Client: The target is a DNA-binding helix-turn-helix protein from Providencia: MKSNIISGQVGAFLRKSRKEKNMTGKQLAKLIGISQQQISRYEMGITSITLEQLDHFLIVLDKRWIDVINYIEKNTESEKRTENKGSMNKYTSWGDYSTKNIINNC

The starting minibinder is: MSLTFEERRERLMAKSEGWVEDALELLEEKLEEYEDEEASEEEKEKARRKFDILWEILEELADQ

Folding the sequences together gives this model.
């Protein structure tokens, strides 16, 4: 039912990054210290990855946090072209910083 | 329950992990780019989207 868009996009980034290094899922699993099945689940976005695990993947894959952000930002632009009218709710969770204009009106 | 930027920053800093500093620096960098009055609207919009993405990652993947 619920689509975890962030987990899916992060997973796709991890898979792309692994393949860029010509690394198998088994090899990555060994470096991370988890099962190959768990690698597959993270890459498919089926299992939510923790921030600590994500950082560990980034280190092993020689990637930075900005690389993840740029990848997702690029895909979000594609999503806007195909329609994404349901993402308005996510802006409310950022409210304090996106509501700096509200502070000026108070 | 959503957190303010300062509350999220304090929780992350308490973890005392190297990636925390990198993530927080990136958030602050994008916020500064968004607030730069000399930046074009396109540059501000890009900075805002990148900030939103990182914030969403921190919210969605932080269960601690």

Consultant: All structures and effects on binding here are computed, and none has been tested experimentally.

Client: What does Glu56Arg do to the binder?

Consultant: Predicted affinity is essentially unchanged, so the starting design stays. Either side chain rests against target Ile6 from the binder's third helix, suggesting that charge matters little here. The binder shifts, and its Lys50 gains a salt bridge to target Glu73.

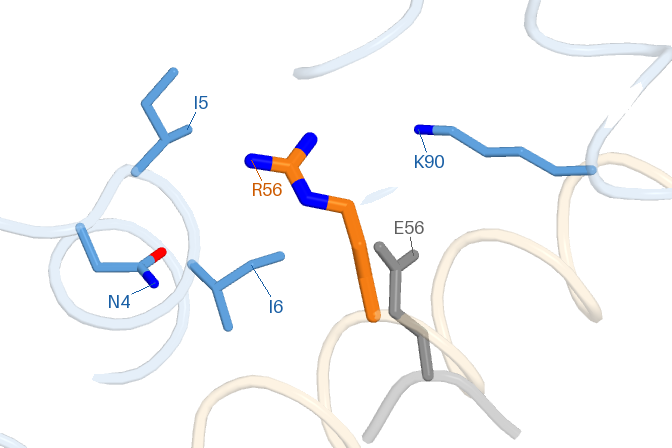
Glu56Arg near target Ile5 and Ile6, with the old side chain gray, the new one orange and target residues blue. Each close-up shows one of several predicted models, with close polar atoms joined by dashes; the description keeps to bonds found in a majority of the models.

Client: What about Glu17Arg + Leu26Phe + Ala62Gln?

Consultant: The modelled interaction gets weaker. Arg17 removes a like-charge pairing with target Glu52, and Gln62 still meets target Leu51. But Phe26, in the second helix, keeps only Ile66 of the target's Trp65 and Ile66 pair, and binder Leu54 also leaves Trp65. That lost packing may outweigh the electrostatic relief.

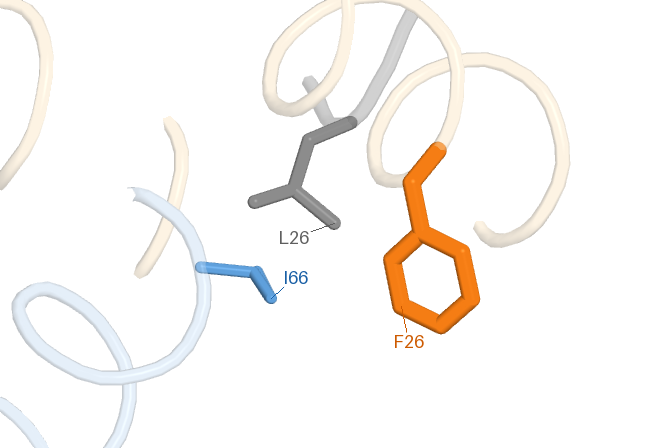
Leu26Phe beside target Ile66, with the old binder laid onto the new pose.

Client: And Phe5Ser + Glu56Trp + Glu59Gln?

Consultant: This scores below the starting design. Trp56 spreads across target Ile5, Ile6 and Thr76, but Ser5 gives up the aromatic contact with target Tyr97, and binder Ile57 moves from target Ile6 to Ile72. Position 59 makes no lasting contact either way. No single mutation can be blamed.

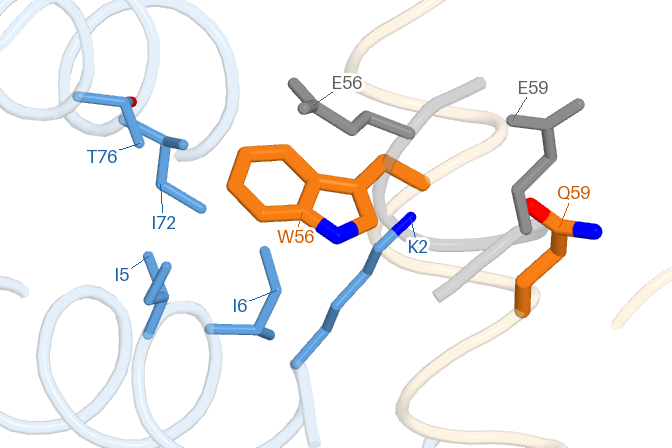
Glu56Trp + Glu59Gln near target Ile5, Ile6 and Thr76, with the old binder overlaid.

Client: How does Glu56Lys fare?

Consultant: There is no appreciable predicted change. Like glutamate and arginine, lysine lies against target Ile6, probably using the hydrocarbon stretch all three share.

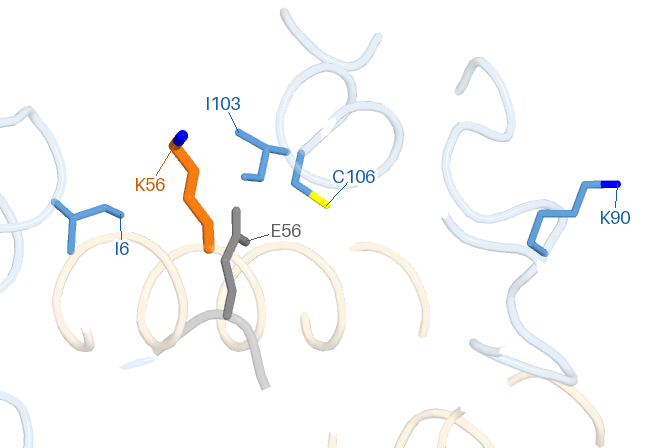
Glu56Lys beside target Ile6.

Client: What comes of Glu6Met + Trp19Arg + Ile57Leu?

Consultant: It scores level with the starting design, which we keep. In the loop, Trp19 covered target Leu51, Glu52, Asp55 and Trp65, whereas Arg19 only grazes the two acids. Binder Val20 and Ala23 take up Leu51 and Trp65, perhaps compensating. Leu57 trades target Ile6 for Trp65, and Met6 stays off the interface.

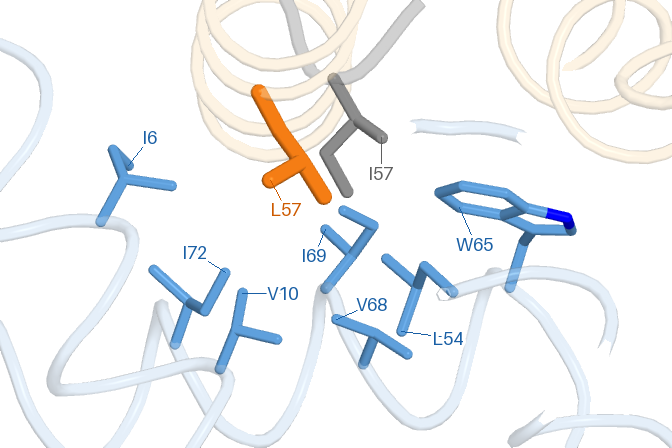
Ile57Leu among target Ile6, Trp65 and Ile69.

Client: And Phe5Tyr + Ile53Pro + Glu60Lys?

Consultant: A large predicted loss, with no reliable bound arrangement. Phe5 had touched target Tyr97, and Glu60 brushed target Asn4 and Ile6. Proline is my main suspect: it disrupts helices, and it replaces an isoleucine seated against target Ile69, Ile72 and Glu73.

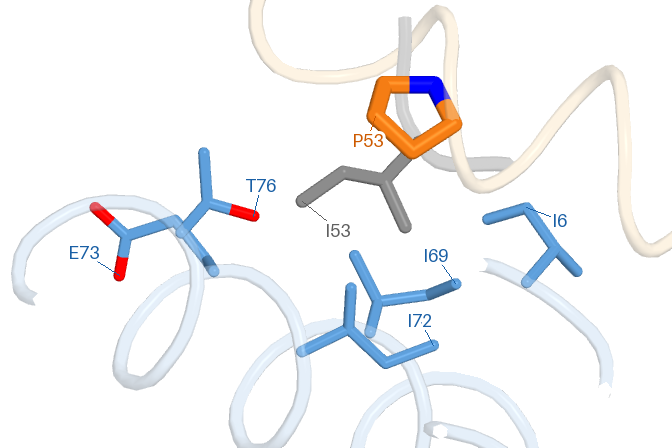
Ile53Pro near target Ile69, Ile72 and Glu73, with the variant laid onto the earlier pose.

Client: What happens with Glu21Pro + Asp22Glu + Glu56Arg?

Consultant: Predicted affinity rises, making this the best design so far. Asp22 had no steady partner, but the longer Glu22 lies against target Trp65 and hydrogen-bonds to its backbone, despite nearby target Asp55. Pro21 stays clear of the target and may steady the start of the second helix. Binder Val20 and Ala23 also gain target Leu51 and Trp65, respectively. Arg56 keeps target Ile6 and was neutral alone, so the other two mutations probably matter.

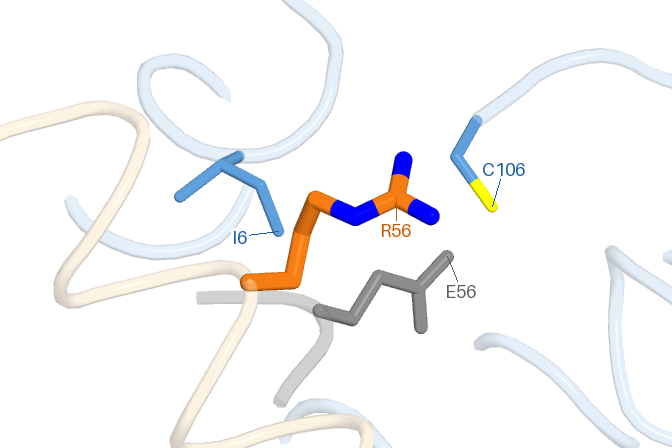
Glu56Arg beside target Ile6, with the old binder overlaid.

Client: From there, what does Glu22Ser + Leu26His + Leu58Asn do?

Consultant: The modelled interaction gets much weaker. Ser22 loses the backbone hydrogen bond, His26 retains only target Ile66, and Asn58 hardly reaches target Leu51. All three positions give up target Trp65, suggesting that shorter or more polar side chains cover this hydrophobic patch poorly.

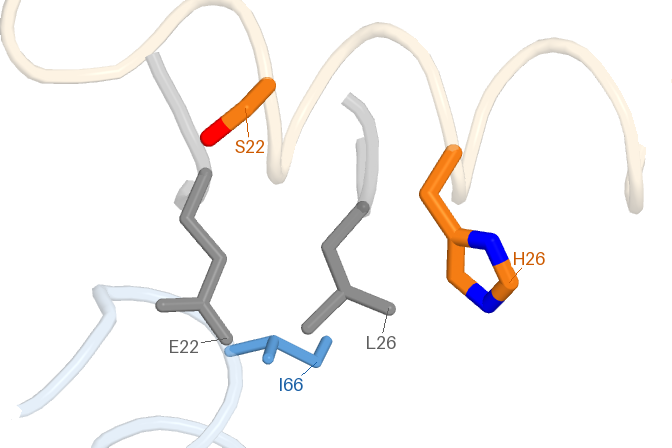
Leu26His + Glu22Ser with target Ile66 and the old binder overlaid.

Client: And Val20His?

Consultant: Predicted affinity falls. Valine sat against target Leu51, Asp55 and Trp65, while histidine keeps only Asp55, adding a hydrogen bond to it. That bond apparently cannot repay the lost hydrophobic contact.

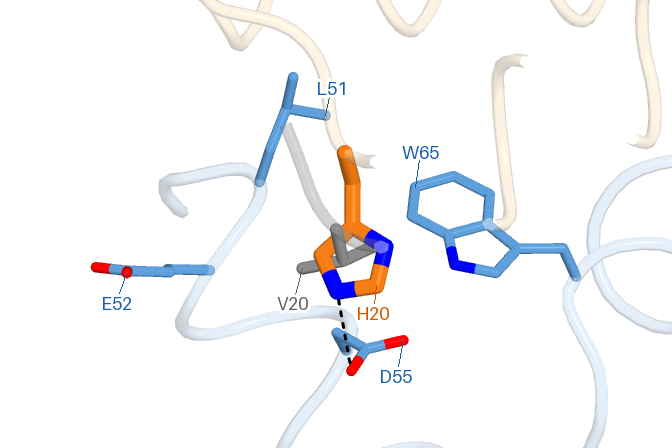
Val20His among target Leu51, Asp55 and Trp65.

Client: How about Ala23Leu?

Consultant: It scores alongside the best design so far and is not adopted. Both residues touch target Trp65. The binder repositions, gaining a salt bridge from its Lys15 to target Glu52 but losing the one from its Lys50 to target Glu73. Extra bulk seems merely to exchange contacts.

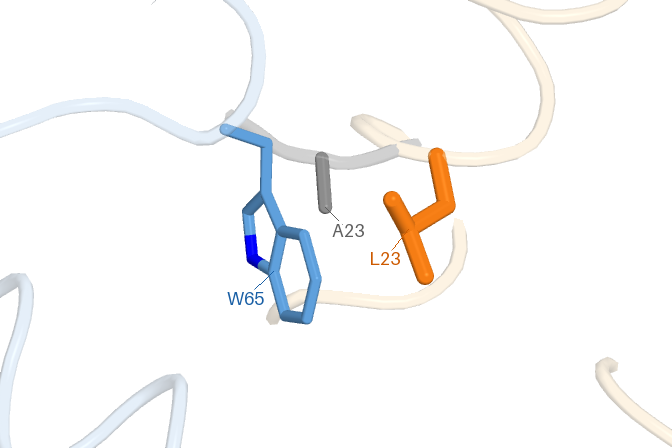
Ala23Leu against target Trp65, with the old binder overlaid.

Client: What does Trp19Lys change?

Consultant: Predicted affinity holds steady, so the best design so far stands. Tryptophan by now touches only target Leu51, and lysine lies against target Glu52 instead. The large ring looks dispensable, perhaps because binder Val20 also covers Leu51.

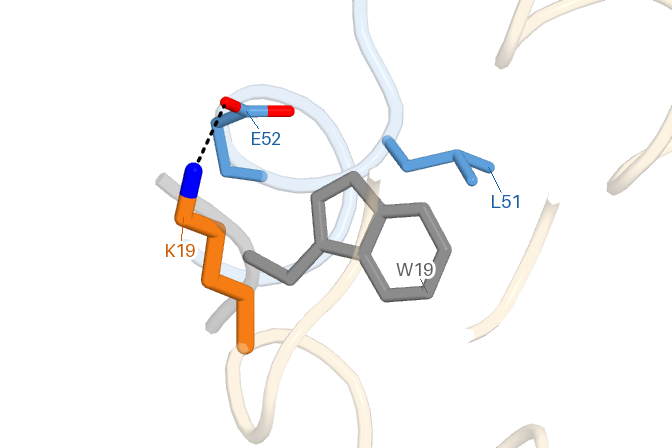
Trp19Lys near target Leu51 and Glu52.

Client: And Leu26Glu?

Consultant: That is a predicted loss. Glutamate abandons target Trp65 and Ile66 and only skims target Arg64, while binder Glu22 stops nestling against Trp65. A carboxylate is probably too costly to bury there.

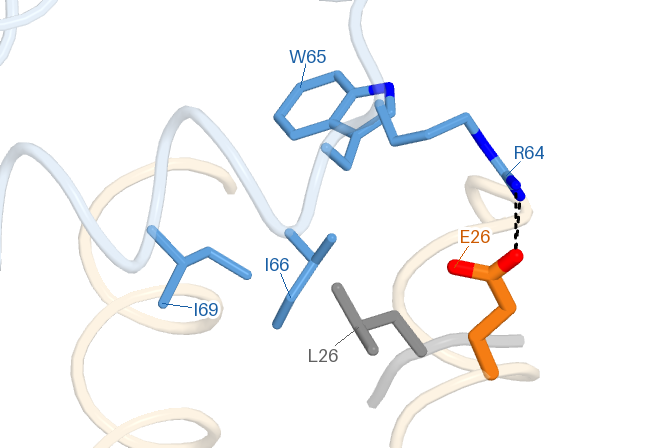
Leu26Glu near target Arg64, Trp65 and Ile66.

Client: What about Leu26Met?

Consultant: It scores below the best design so far. Methionine touches target Trp65 and Ile66 just as leucine does, so the contacts don't explain this. Leucine's branched, less flexible shape may simply fit better.

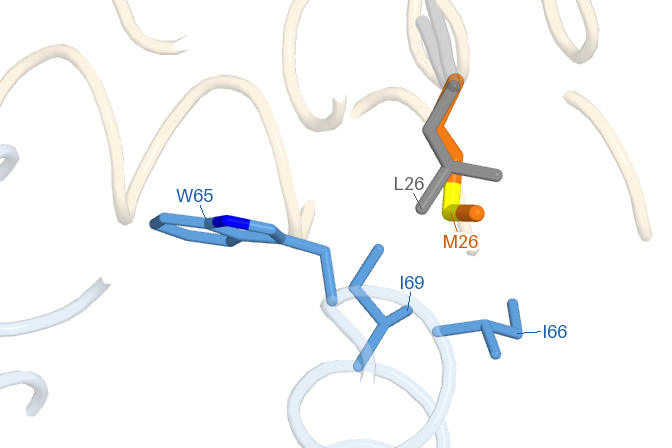
Leu26Met against target Trp65 and Ile66.

Client: And Leu26Gly + Leu58Arg + Leu61Ile?

Consultant: Predicted affinity falls sharply, and no dependable complex emerges. These leucines together covered target Ile49, Leu51, Trp65 and Ile66. Glycine removes a side chain and loosens a helix, arginine brings charge to a hydrophobic patch, and isoleucine changes the branching. Any could contribute.

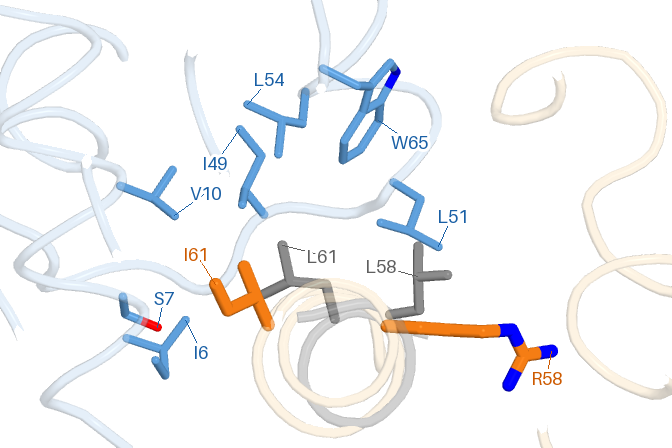
Leu61Ile + Leu58Arg near target Ile49, Leu51 and Trp65.

Client: How does Trp19Lys + Glu45Ala + Glu60Thr fare?

Consultant: The modelled interaction gets stronger, and this becomes the best design so far. Lys19 again swaps target Leu51 for Glu52, which was neutral alone. Thr60 keeps target Ile6 but drops a hydrogen bond to target Asn4, and position 45 has no steady partner. The contacts offer no clear explanation, though less negative charge might suit the acidic target residues at the interface.

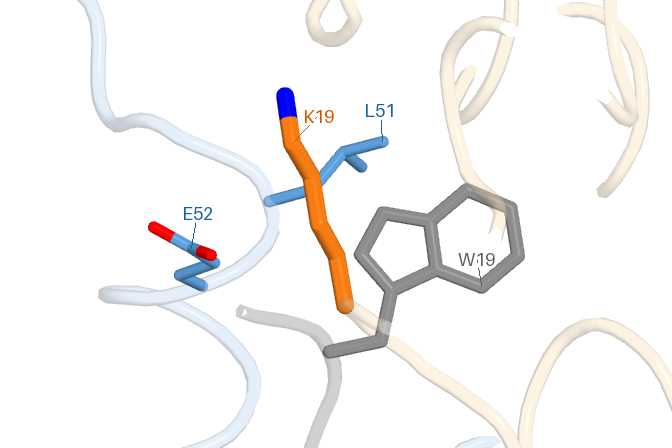
Trp19Lys beside target Leu51 and Glu52.

Client: From that design, what about Glu22His + Lys50Trp + Arg56Ile?

Consultant: It scores far below. His22 loses target Arg64 and Trp65, including the backbone hydrogen bond. Trp50 touches target Ile66 and Ile69 but forfeits lysine's hydrogen bond to Asn70 and salt bridge to Glu73. Ile56 still meets target Ile6, so the lost polar anchors are the likelier cause.

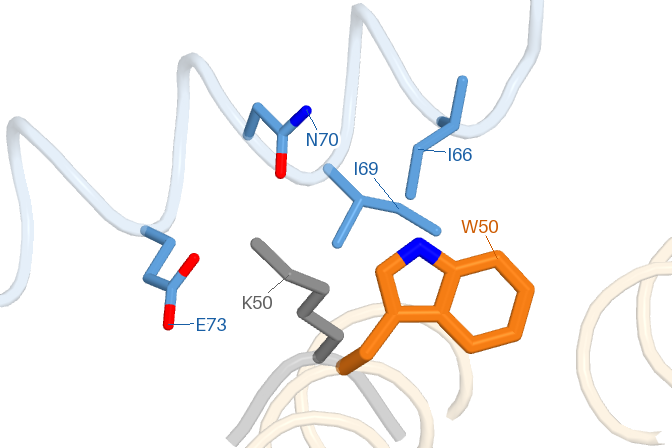
Lys50Trp among target Ile66, Ile69, Asn70 and Glu73.

Client: And Tyr34Leu + Thr60Ile + Leu61Val?

Consultant: The predicted loss is large. Position 34 has no steady contact before or after. Ile60 adds target Asn4 and Ser7, but the shorter Val61 leaves target Ile6 and Ile49, touching Thr50 and Leu51. As the binder shifts, its Val20 loses target Leu51, Asp55 and Trp65. Repacking the third helix's end may have pulled the loop away.

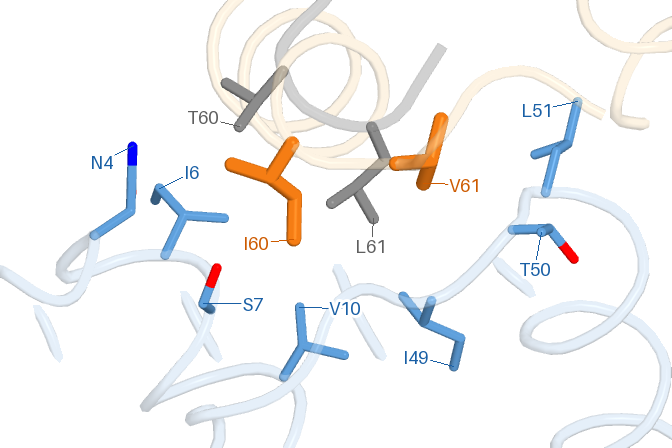
Leu61Val + Thr60Ile near target Ile6, Ile49, Thr50 and Leu51.

Client: What does Ser16Leu do?

Consultant: It brings a predicted gain and is kept. Serine, at the end of the first helix, scarcely reached target Leu51, whereas leucine settles against it. The added hydrophobic contact plausibly outweighs binder Leu61 slipping off target Ile49.

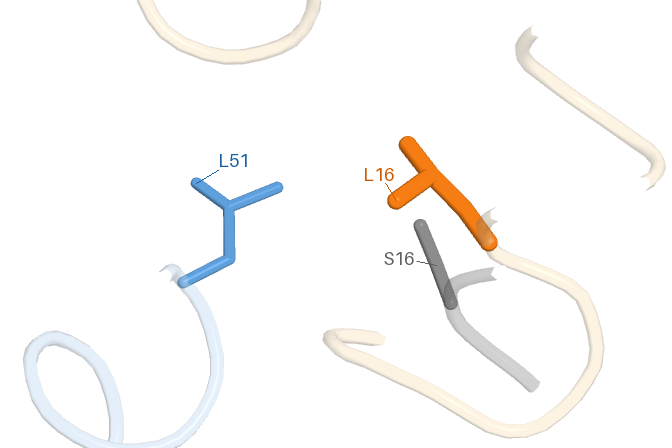
Ser16Leu against target Leu51.

Client: Which design is best overall?

Consultant: That last one, which scores far above the start and has a confidently modelled interface. It carries Ser16Leu + Trp19Lys + Glu21Pro + Asp22Glu + Glu45Ala + Glu56Arg + Glu60Thr.

Its sequence is: MSLTFEERRERLMAKLEGKVPEALELLEEKLEEYEDEEASEEEKAKARRKFDILWRILETLADQ

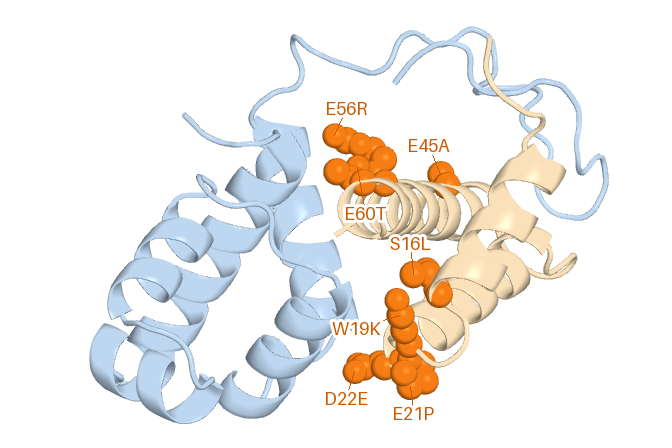
The final complex, with the target pale blue, the binder pale orange and side chains that differ from the start as orange spheres.

Client: So what does this target want from a binder?

Consultant: The predictions favor aliphatic side chains over its hydrophobic surface. Binder Leu16, Val20, Leu58 and Leu61 surround target Leu51. Binder Val20, Ala23, Leu26 and Leu54 cover target Trp65, while binder Ile53 and Ile57 extend the packing to target Ile69, Ile72 and Ile6. Leucine is preferred at 26, where even methionine scores lower.

They also favor polar anchors at the edges: binder Glu22 for the backbone of target Trp65, and binder Lys50 for target Asn70 and Glu73, although their evidence comes from combined mutations. Binder position 19 accepts tryptophan or lysine, 23 alanine or leucine, and 56 long side chains of either charge.

The predictions argue against histidine at 20 and glutamate at 26. Less certainly, they discourage polar replacements for Leu58, shortening Leu61, and proline within the third helix.